# Antibody mutations at the helical face of a DUF4160 protein

An aspartate on a helix, flanked by charged, polar and hydrophobic side chains, marks this site on a bacterial DUF4160 domain-containing protein. The binder is an antibody Fv. Structures and outcomes are computed rather than measured, with each effect drawn from comparing modelled interfaces.

Target: MPTVLREGPYRFYWYSHEPGEPPHVHVDHGDHSAKFWLRPVALARNIGYSAQDLRRIRRIVEARQQDLLEAWHGYFGSERR

Starting design: VH: QVQLQESGPGLVKPSETLSLTCTVSGFSIRETAWHWVRQAPGKGLEWLGVINYDGNTKYNTPFTSRLTISVDTSKNQFSLKLSSVTAADTAVYYCARLGYIRGSHWGQGTLVTVSS VL: EIVLTQSPDFQSVTPKEKVTITCRASQSVDSYLHWYQQKPDQSPKLLIKHATELQSGIPSRFSGSGSGTDFTLTINSLEAEDAATYYCQQNRGLVSTFGQGTKLEIK

Co-folded model of the target and the binder:
Amino acid sequence: MPTVLREGPYRFYWYSHEPGEPPHVHVDHGDHSAKFWLRPVALARNIGYSAQDLRRIRRIVEARQQDLLEAWHGYFGSERR
Amino acid sequence: QVQLQESGPGLVKPSETLSLTCTVSGFSIRETAWHWVRQAPGKGLEWLGVINYDGNTKYNTPFTSRLTISVDTSKNQFSLKLSSVTAADTAVYYCARLGYIRGSHWGQGTLVTVSS
Amino acid sequence: EIVLTQSPDFQSVTPKEKVTITCRASQSVDSYLHWYQQKPDQSPKLLIKHATELQSGIPSRFSGSGSGTDFTLTINSLEAEDAATYYCQQNRGLVSTFGQGTKLEIK
């Protein structure tokens, strides 16, 4: 599960194999995990994060959206050959 | 191996419009954001603006009335138009992808001279 | 608008010495501060990303530190090939800015 970005306590990553899903990122901290869509930015799944944590994470994802999209398509686009 | 290449006239007359195109290869321009940066001779880097994947733009404040950035997805190109140029607009113009997660990518730069 | 102010503007240095360049942001950019090297007639080259992360292919003598508003680029044993102009860049959001640059020359 490659790490794409670390910001504060959060690890942003995706699984190395993503069959057919739209661009997204997983976000872990301790026992907490979330999934965010990137196009547009939207929460897909939350395991344990408070509303305050989700707001912080959303701000990070929104601020990094273009970088994350580029990294997604660079990673999964090259692997689809 | 994303590659960017600037093209356009190297000489523009004062009061006319500077027009440049960046051709992107190795990556679809619809998938991220793309930037223009310039550098006047002997001066520092100056960020001009960005066009996002959805076509929305942001421009550096001094250029909001003169600058237009646009895309042509069929040619995998994005473009810069800077109107009403003066000698102060003489610079090397770069197109760039200014992300950091996978690094950044820059064109080689093209000198545009504003002169009569 | 976030203004980045570098120091010094210019430094003449002897090979093998340690060089420190600073960048101060007018408001917090968290860790979204990056360092570029530019040699004459070349495009800028990314050295350090996300304040502290060494870009692939960059020599380990380069390092970055800081967060928030105060950042430092360090070259721990200057080589002749490091003579260049260095810029900090922030991209906390979609709008980006560059510092004014720091020119390093070899004595």

H: and L: denote the binder's heavy and light chains, and unprefixed residues belong to the target. Numbering is sequential along each chain.

## 1. L:Asn91

Arginine in place of L:Asn91 changes a CDR-L3 residue that hydrogen-bonds to Arg64. The variant is predicted to bind more tightly and becomes the running best. The longer, positive side chain forms a salt bridge with Asp67, the likely source of the gain.

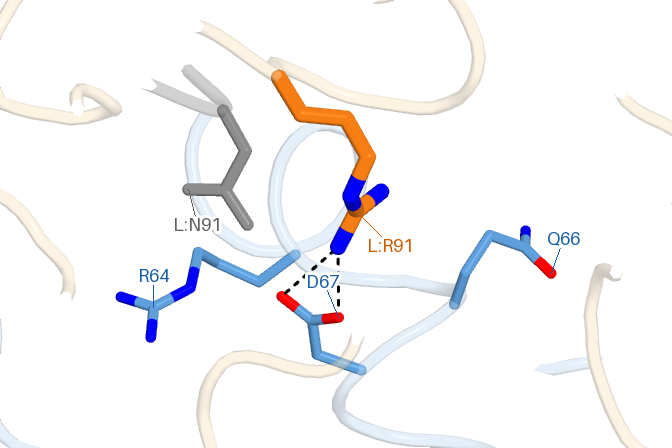
Arginine (orange) in place of L:Asn91 (gray), with target residues Arg64, Gln66 and Asp67 (blue). Here and below, any dashes link polar atoms that lie close in one sampled model; some don't hold up in repeat predictions, and the text doesn't count them.

## 2. H:Glu31 and L:His50

Serine in place of H:Glu31 (CDR-H1) accompanies tyrosine in place of L:His50 (CDR-L2). The glutamate bonds to Arg39 and His73, the histidine to Glu7 and Arg64. Computed binding goes down, and both mutations are dropped. Serine merely rests against His73 and tyrosine against Arg64, while L:Arg91 loses its salt bridge. Together, these polar losses may be responsible.

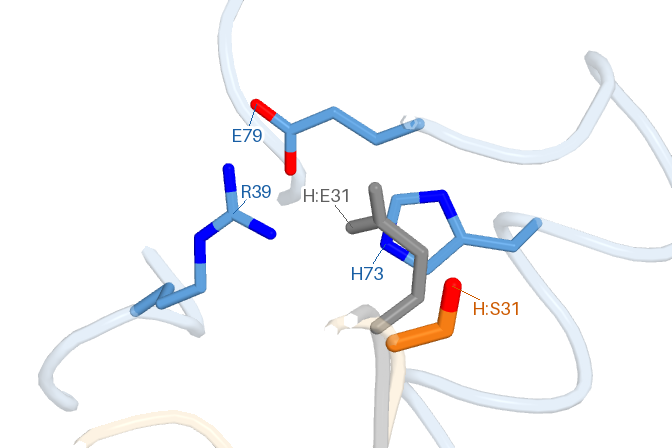
Serine in place of H:Glu31, with Arg39 and His73.

## 3. H:Ile101 and L:Arg92

This variant has threonine in place of H:Ile101 (CDR-H3) and methionine in place of L:Arg92 (CDR-L3). The isoleucine covers Val4, Leu5, Asp67, Leu68 and Ala71, while the arginine touches Ala63 near the like-charged Arg59. The pair is predicted to weaken binding greatly and is discarded. No reliable binding arrangement emerges, although polar threonine plausibly suits the largely hydrophobic patch poorly.

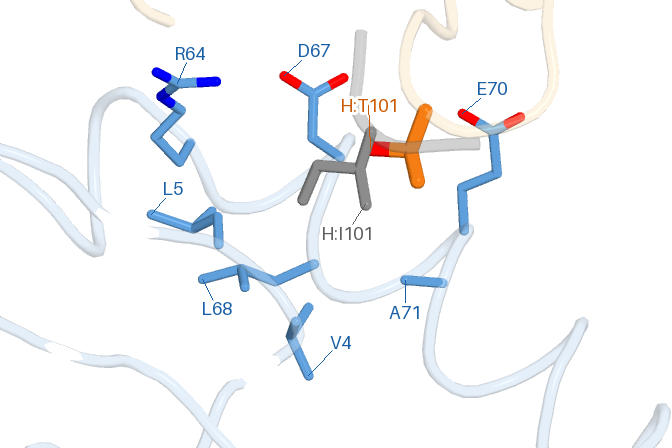
Threonine in place of H:Ile101, with Val4, Leu5 and Leu68.

## 4. H:Phe27 and H:Ile101

Leucine in place of H:Phe27, which lies against Glu70 and His73, comes with proline in place of H:Ile101 on the hydrophobic patch. They are predicted to destabilize the complex, and neither stays. Leucine retains only His73, and proline touches only Glu70 and Ala71. Reduced packing and the loss of nearby backbone hydrogen bonds probably contribute.

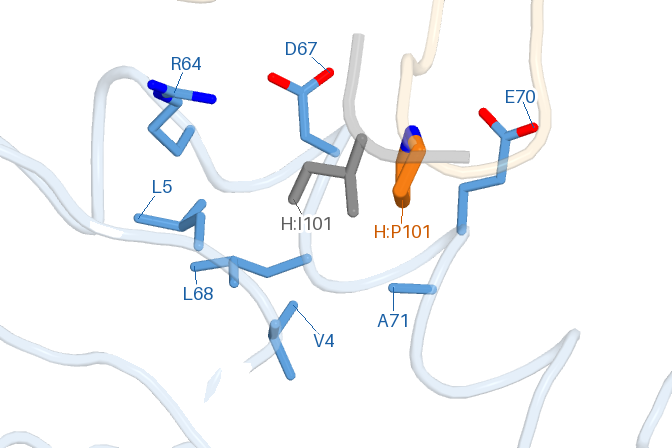
Proline in place of H:Ile101, with Leu5, Glu70 and Ala71.

## 5. H:Ala33

Leucine in place of H:Ala33 enlarges a CDR-H1 side chain that sits against Gln66. Computed binding goes down sharply, so alanine stays. The binder cannot be placed with confidence, perhaps because this position leaves little room beside the helix.

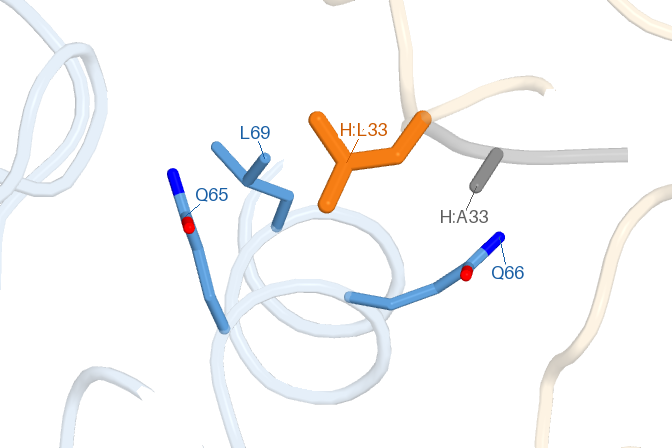
Leucine in place of H:Ala33, with Gln65, Gln66 and Leu69.

## 6. H:Tyr53 and H:Arg102

Proline in place of H:Tyr53 (CDR-H2) joins phenylalanine in place of H:Arg102 (CDR-H3). The tyrosine touches Arg39 and Leu69 and hydrogen-bonds to Gln65. The arginine pairs with Glu70 and touches Ala71 and Gly74. The combination is predicted to impair binding severely and is dropped. Its contacts are uncertain, but neither new side chain can reproduce those polar bonds.

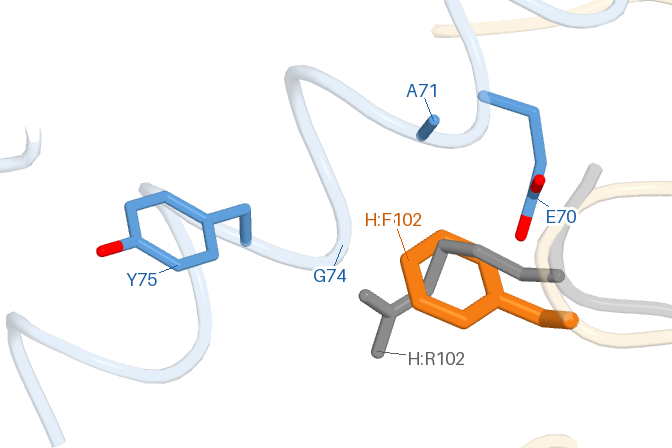
Phenylalanine in place of H:Arg102, overlaid on the earlier design's pose, with Glu70, Ala71 and Gly74.

## 7. H:Thr32 and H:Asn56

Valine in place of H:Thr32 is paired with serine in place of H:Asn56. The threonine touches Glu70 and hydrogen-bonds to the Gln66 backbone, whereas the asparagine has no lasting target contact. Computed binding goes up, and both enter the running best. Valine packs against Leu69 and Glu70, while serine makes no stable contact. Added hydrophobic packing is a plausible cause, though neither mutation is tested alone.

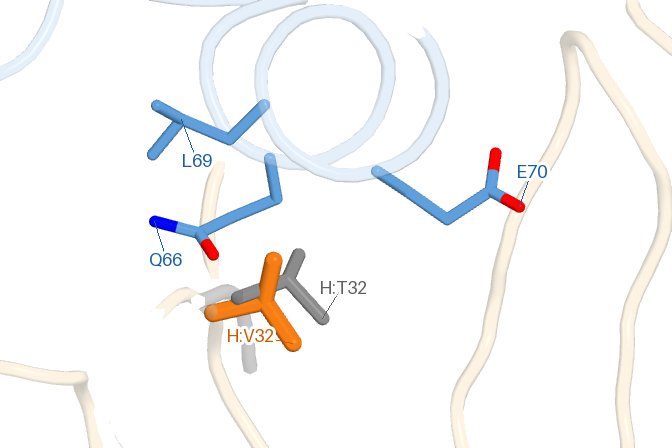
Valine in place of H:Thr32, with Gln66, Leu69 and Glu70.

## 8. L:Tyr32 and L:Arg91

Tryptophan in place of L:Tyr32 (CDR-L1) accompanies tyrosine in place of L:Arg91, the salt-bridge partner of Asp67. L:Tyr32 hydrogen-bonds to Glu7 and touches Ala63 and Arg64. The variant is predicted to bind far more weakly and is set aside. No dependable pose results, possibly because two bulky rings crowd this region.

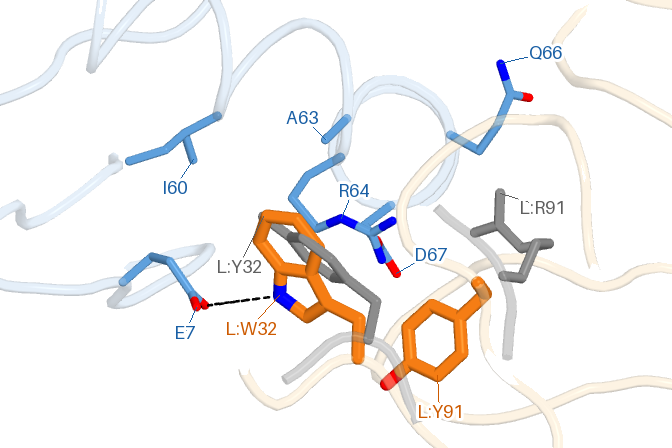
Tryptophan in place of L:Tyr32 and tyrosine in place of L:Arg91, with Glu7, Arg64 and Asp67.

## 9. H:Ile101

Threonine in place of H:Ile101, on the hydrophobic patch, now appears alone. It is predicted to weaken binding and is not kept. Threonine hydrogen-bonds to the Asp67 backbone, which apparently fails to offset losing Val4, Leu5 and Leu68. The steeper fall in variant 3 suggests that methionine also contributed there, although the backgrounds differ.

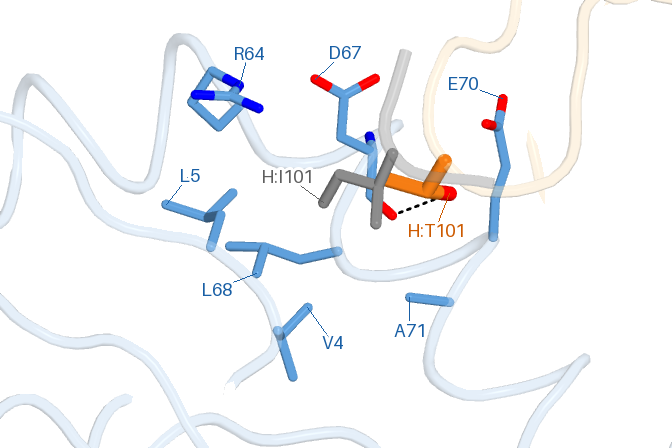
Threonine in place of H:Ile101, with Leu5, Asp67 and Ala71.

## 10. H:Gly99 and L:Gly93

Arginine stands in place of both H:Gly99, which grazes Asp67, and L:Gly93, which shares a backbone hydrogen bond with Ala63. These mutations are predicted to destabilize the complex greatly, so both glycines remain. The modelled placement is unreliable, but either loop may need glycine's small size or flexibility.

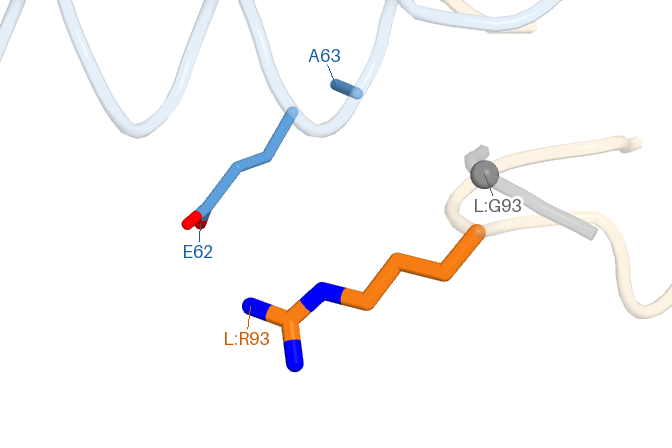
Arginine in place of L:Gly93, overlaid on the earlier design's pose, with Glu62 and Ala63.

## 11. L:Tyr32 and L:His50

Glutamine in place of L:Tyr32 and serine in place of L:His50 replace two rings that contact Glu7 and Arg64. Computed binding goes down, leaving the running best unchanged. Both new residues hydrogen-bond to Arg64, but neither reaches Glu7, and H:Arg97 loses its salt bridge with Glu70. The rings' broader coverage probably matters.

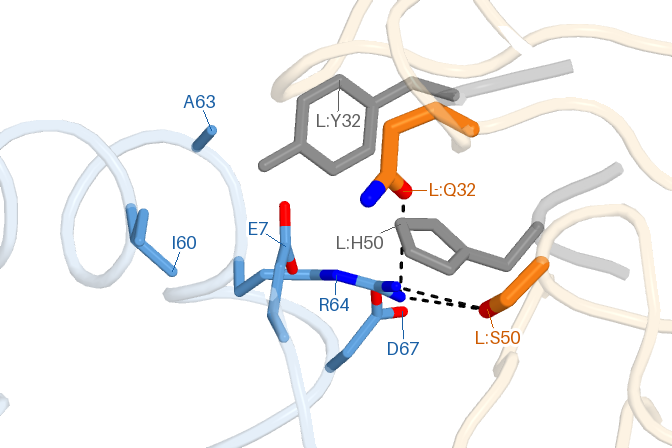
Glutamine in place of L:Tyr32 and serine in place of L:His50, with Glu7 and Arg64.

## 12. H:Glu31 and L:Arg92

Methionine in place of H:Glu31, the partner of Arg39 and His73, comes with serine in place of L:Arg92, which touches Ala63. The pair is predicted to impair binding and is dropped. Methionine keeps only the His73 packing, and serine scarcely reaches Ala63. Either loss could account for the decline.

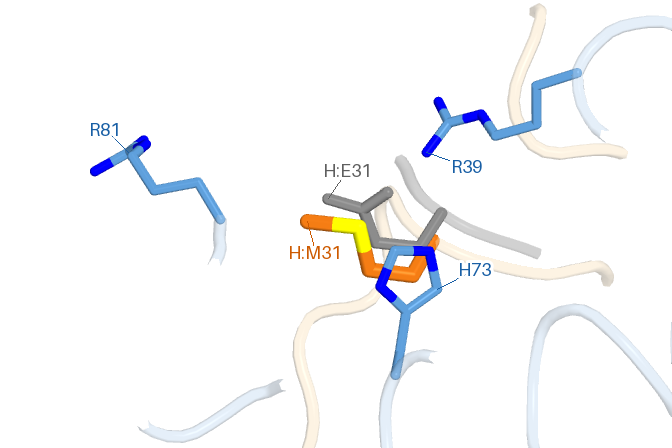
Methionine in place of H:Glu31, with Arg39 and His73.

## 13. H:Val32 and L:Tyr32

Isoleucine in place of H:Val32, beside Leu69 and Glu70, joins tryptophan in place of L:Tyr32, which contacts Glu7, Ala63 and Arg64. This variant is predicted to bind more weakly and is discarded. Isoleucine keeps valine's contacts. Tryptophan touches Leu5 and Arg64 but gives up Glu7, and L:His50 loses Arg64, suggesting a disturbed light-chain hydrogen-bond network.

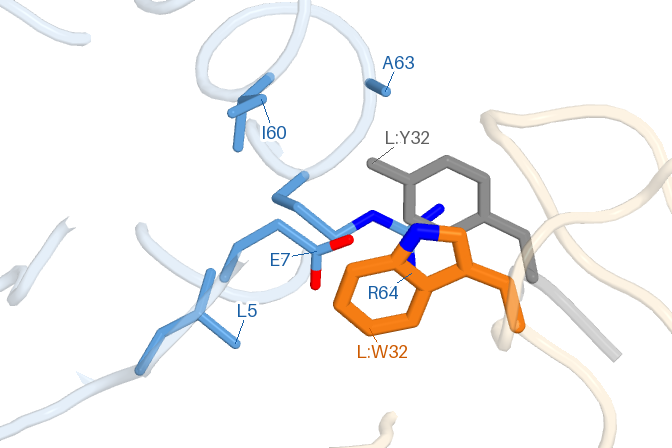
Tryptophan in place of L:Tyr32, with Leu5, Glu7 and Arg64.

## 14. H:Glu31 and H:Ile101

Tyrosine in place of H:Glu31, which bonds to Arg39 and His73, accompanies leucine in place of H:Ile101 on the hydrophobic patch. Together they are predicted to strengthen binding, and both join the running best. Tyrosine lies against His73, and leucine against Leu5 and Asp67. The contacts do not explain the gain, since the Arg39 salt bridge disappears, as does that between L:Arg91 and Asp67.

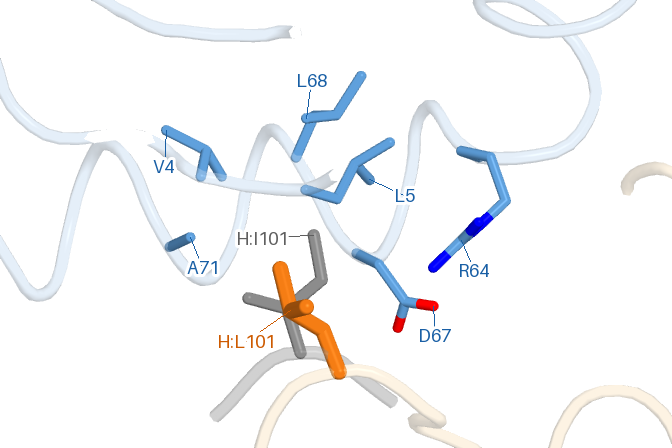
Leucine in place of H:Ile101, with Val4, Leu5 and Asp67.

## 15. H:Ala33 and L:Arg91

Tyrosine in place of H:Ala33 and lysine in place of L:Arg91 alter two residues now touching Gln66. Computed binding goes down, and neither is retained. Tyrosine reaches Arg39, Gln65 and Leu69, but lysine only brushes the target, the binder shifts, and H:Phe27 loses Glu70 and His73. As in variant 5, bulk at H:33 may displace the binder.

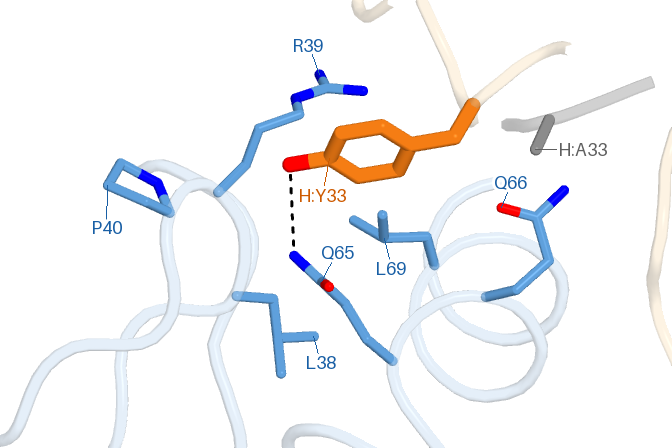
Tyrosine in place of H:Ala33, with Arg39, Gln65, Gln66 and Leu69.

## 16. L:Thr52

Serine in place of L:Thr52 trims a CDR-L2 residue with no persistent target contact. Computed binding is essentially unchanged, and threonine stays. Serine also stays clear of the target, which probably explains the neutral result.

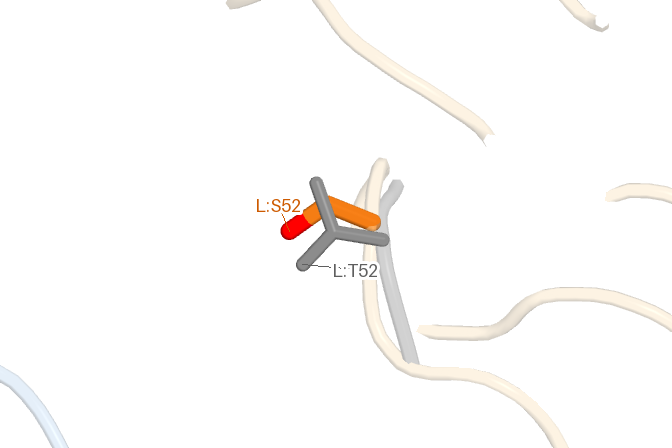
Serine in place of L:Thr52, with no target residue near enough to draw.

## What the predictions favor

Variant 14 is the overall best, carrying H:Tyr31, H:Val32, H:Ser56, H:Leu101 and L:Arg91. It is predicted to bind far more tightly than the starting design, and its interface is modelled with moderate confidence.

Final design: VH: QVQLQESGPGLVKPSETLSLTCTVSGFSIRYVAWHWVRQAPGKGLEWLGVINYDGSTKYNTPFTSRLTISVDTSKNQFSLKLSSVTAADTAVYYCARLGYLRGSHWGQGTLVTVSS VL: EIVLTQSPDFQSVTPKEKVTITCRASQSVDSYLHWYQQKPDQSPKLLIKHATELQSGIPSRFSGSGSGTDFTLTINSLEAEDAATYYCQQRRGLVSTFGQGTKLEIK

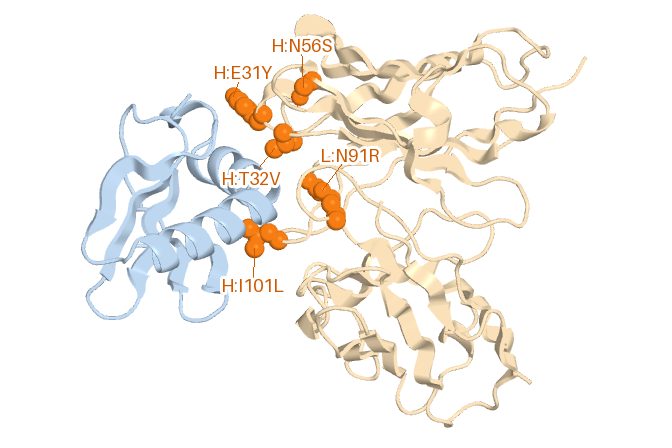
The final complex, with the target pale blue, the binder pale orange and mutated side chains as orange spheres.

The predictions favor aliphatic side chains on the target's hydrophobic spots: valine at H:32 against Leu69, and leucine or isoleucine at H:101 against Leu5. They favor arginines near the helix's acidic residues, with H:Arg97 bridging Asp67 and Glu70 and L:Arg91 alongside at Gln66. Rings suit the edges, where H:Phe27 and H:Tyr31 meet His73, H:Tyr53 meets Arg39 and Gln65, L:Tyr32 bonds to Glu7, and L:His50 bonds to Arg64.

They disfavor bulk at H:33, threonine or proline at H:101, replacing L:Tyr32, and arginines at H:99 and L:93 together. Only the preferences at L:91, H:33 and H:101 have support from single mutations, so the others remain more tentative.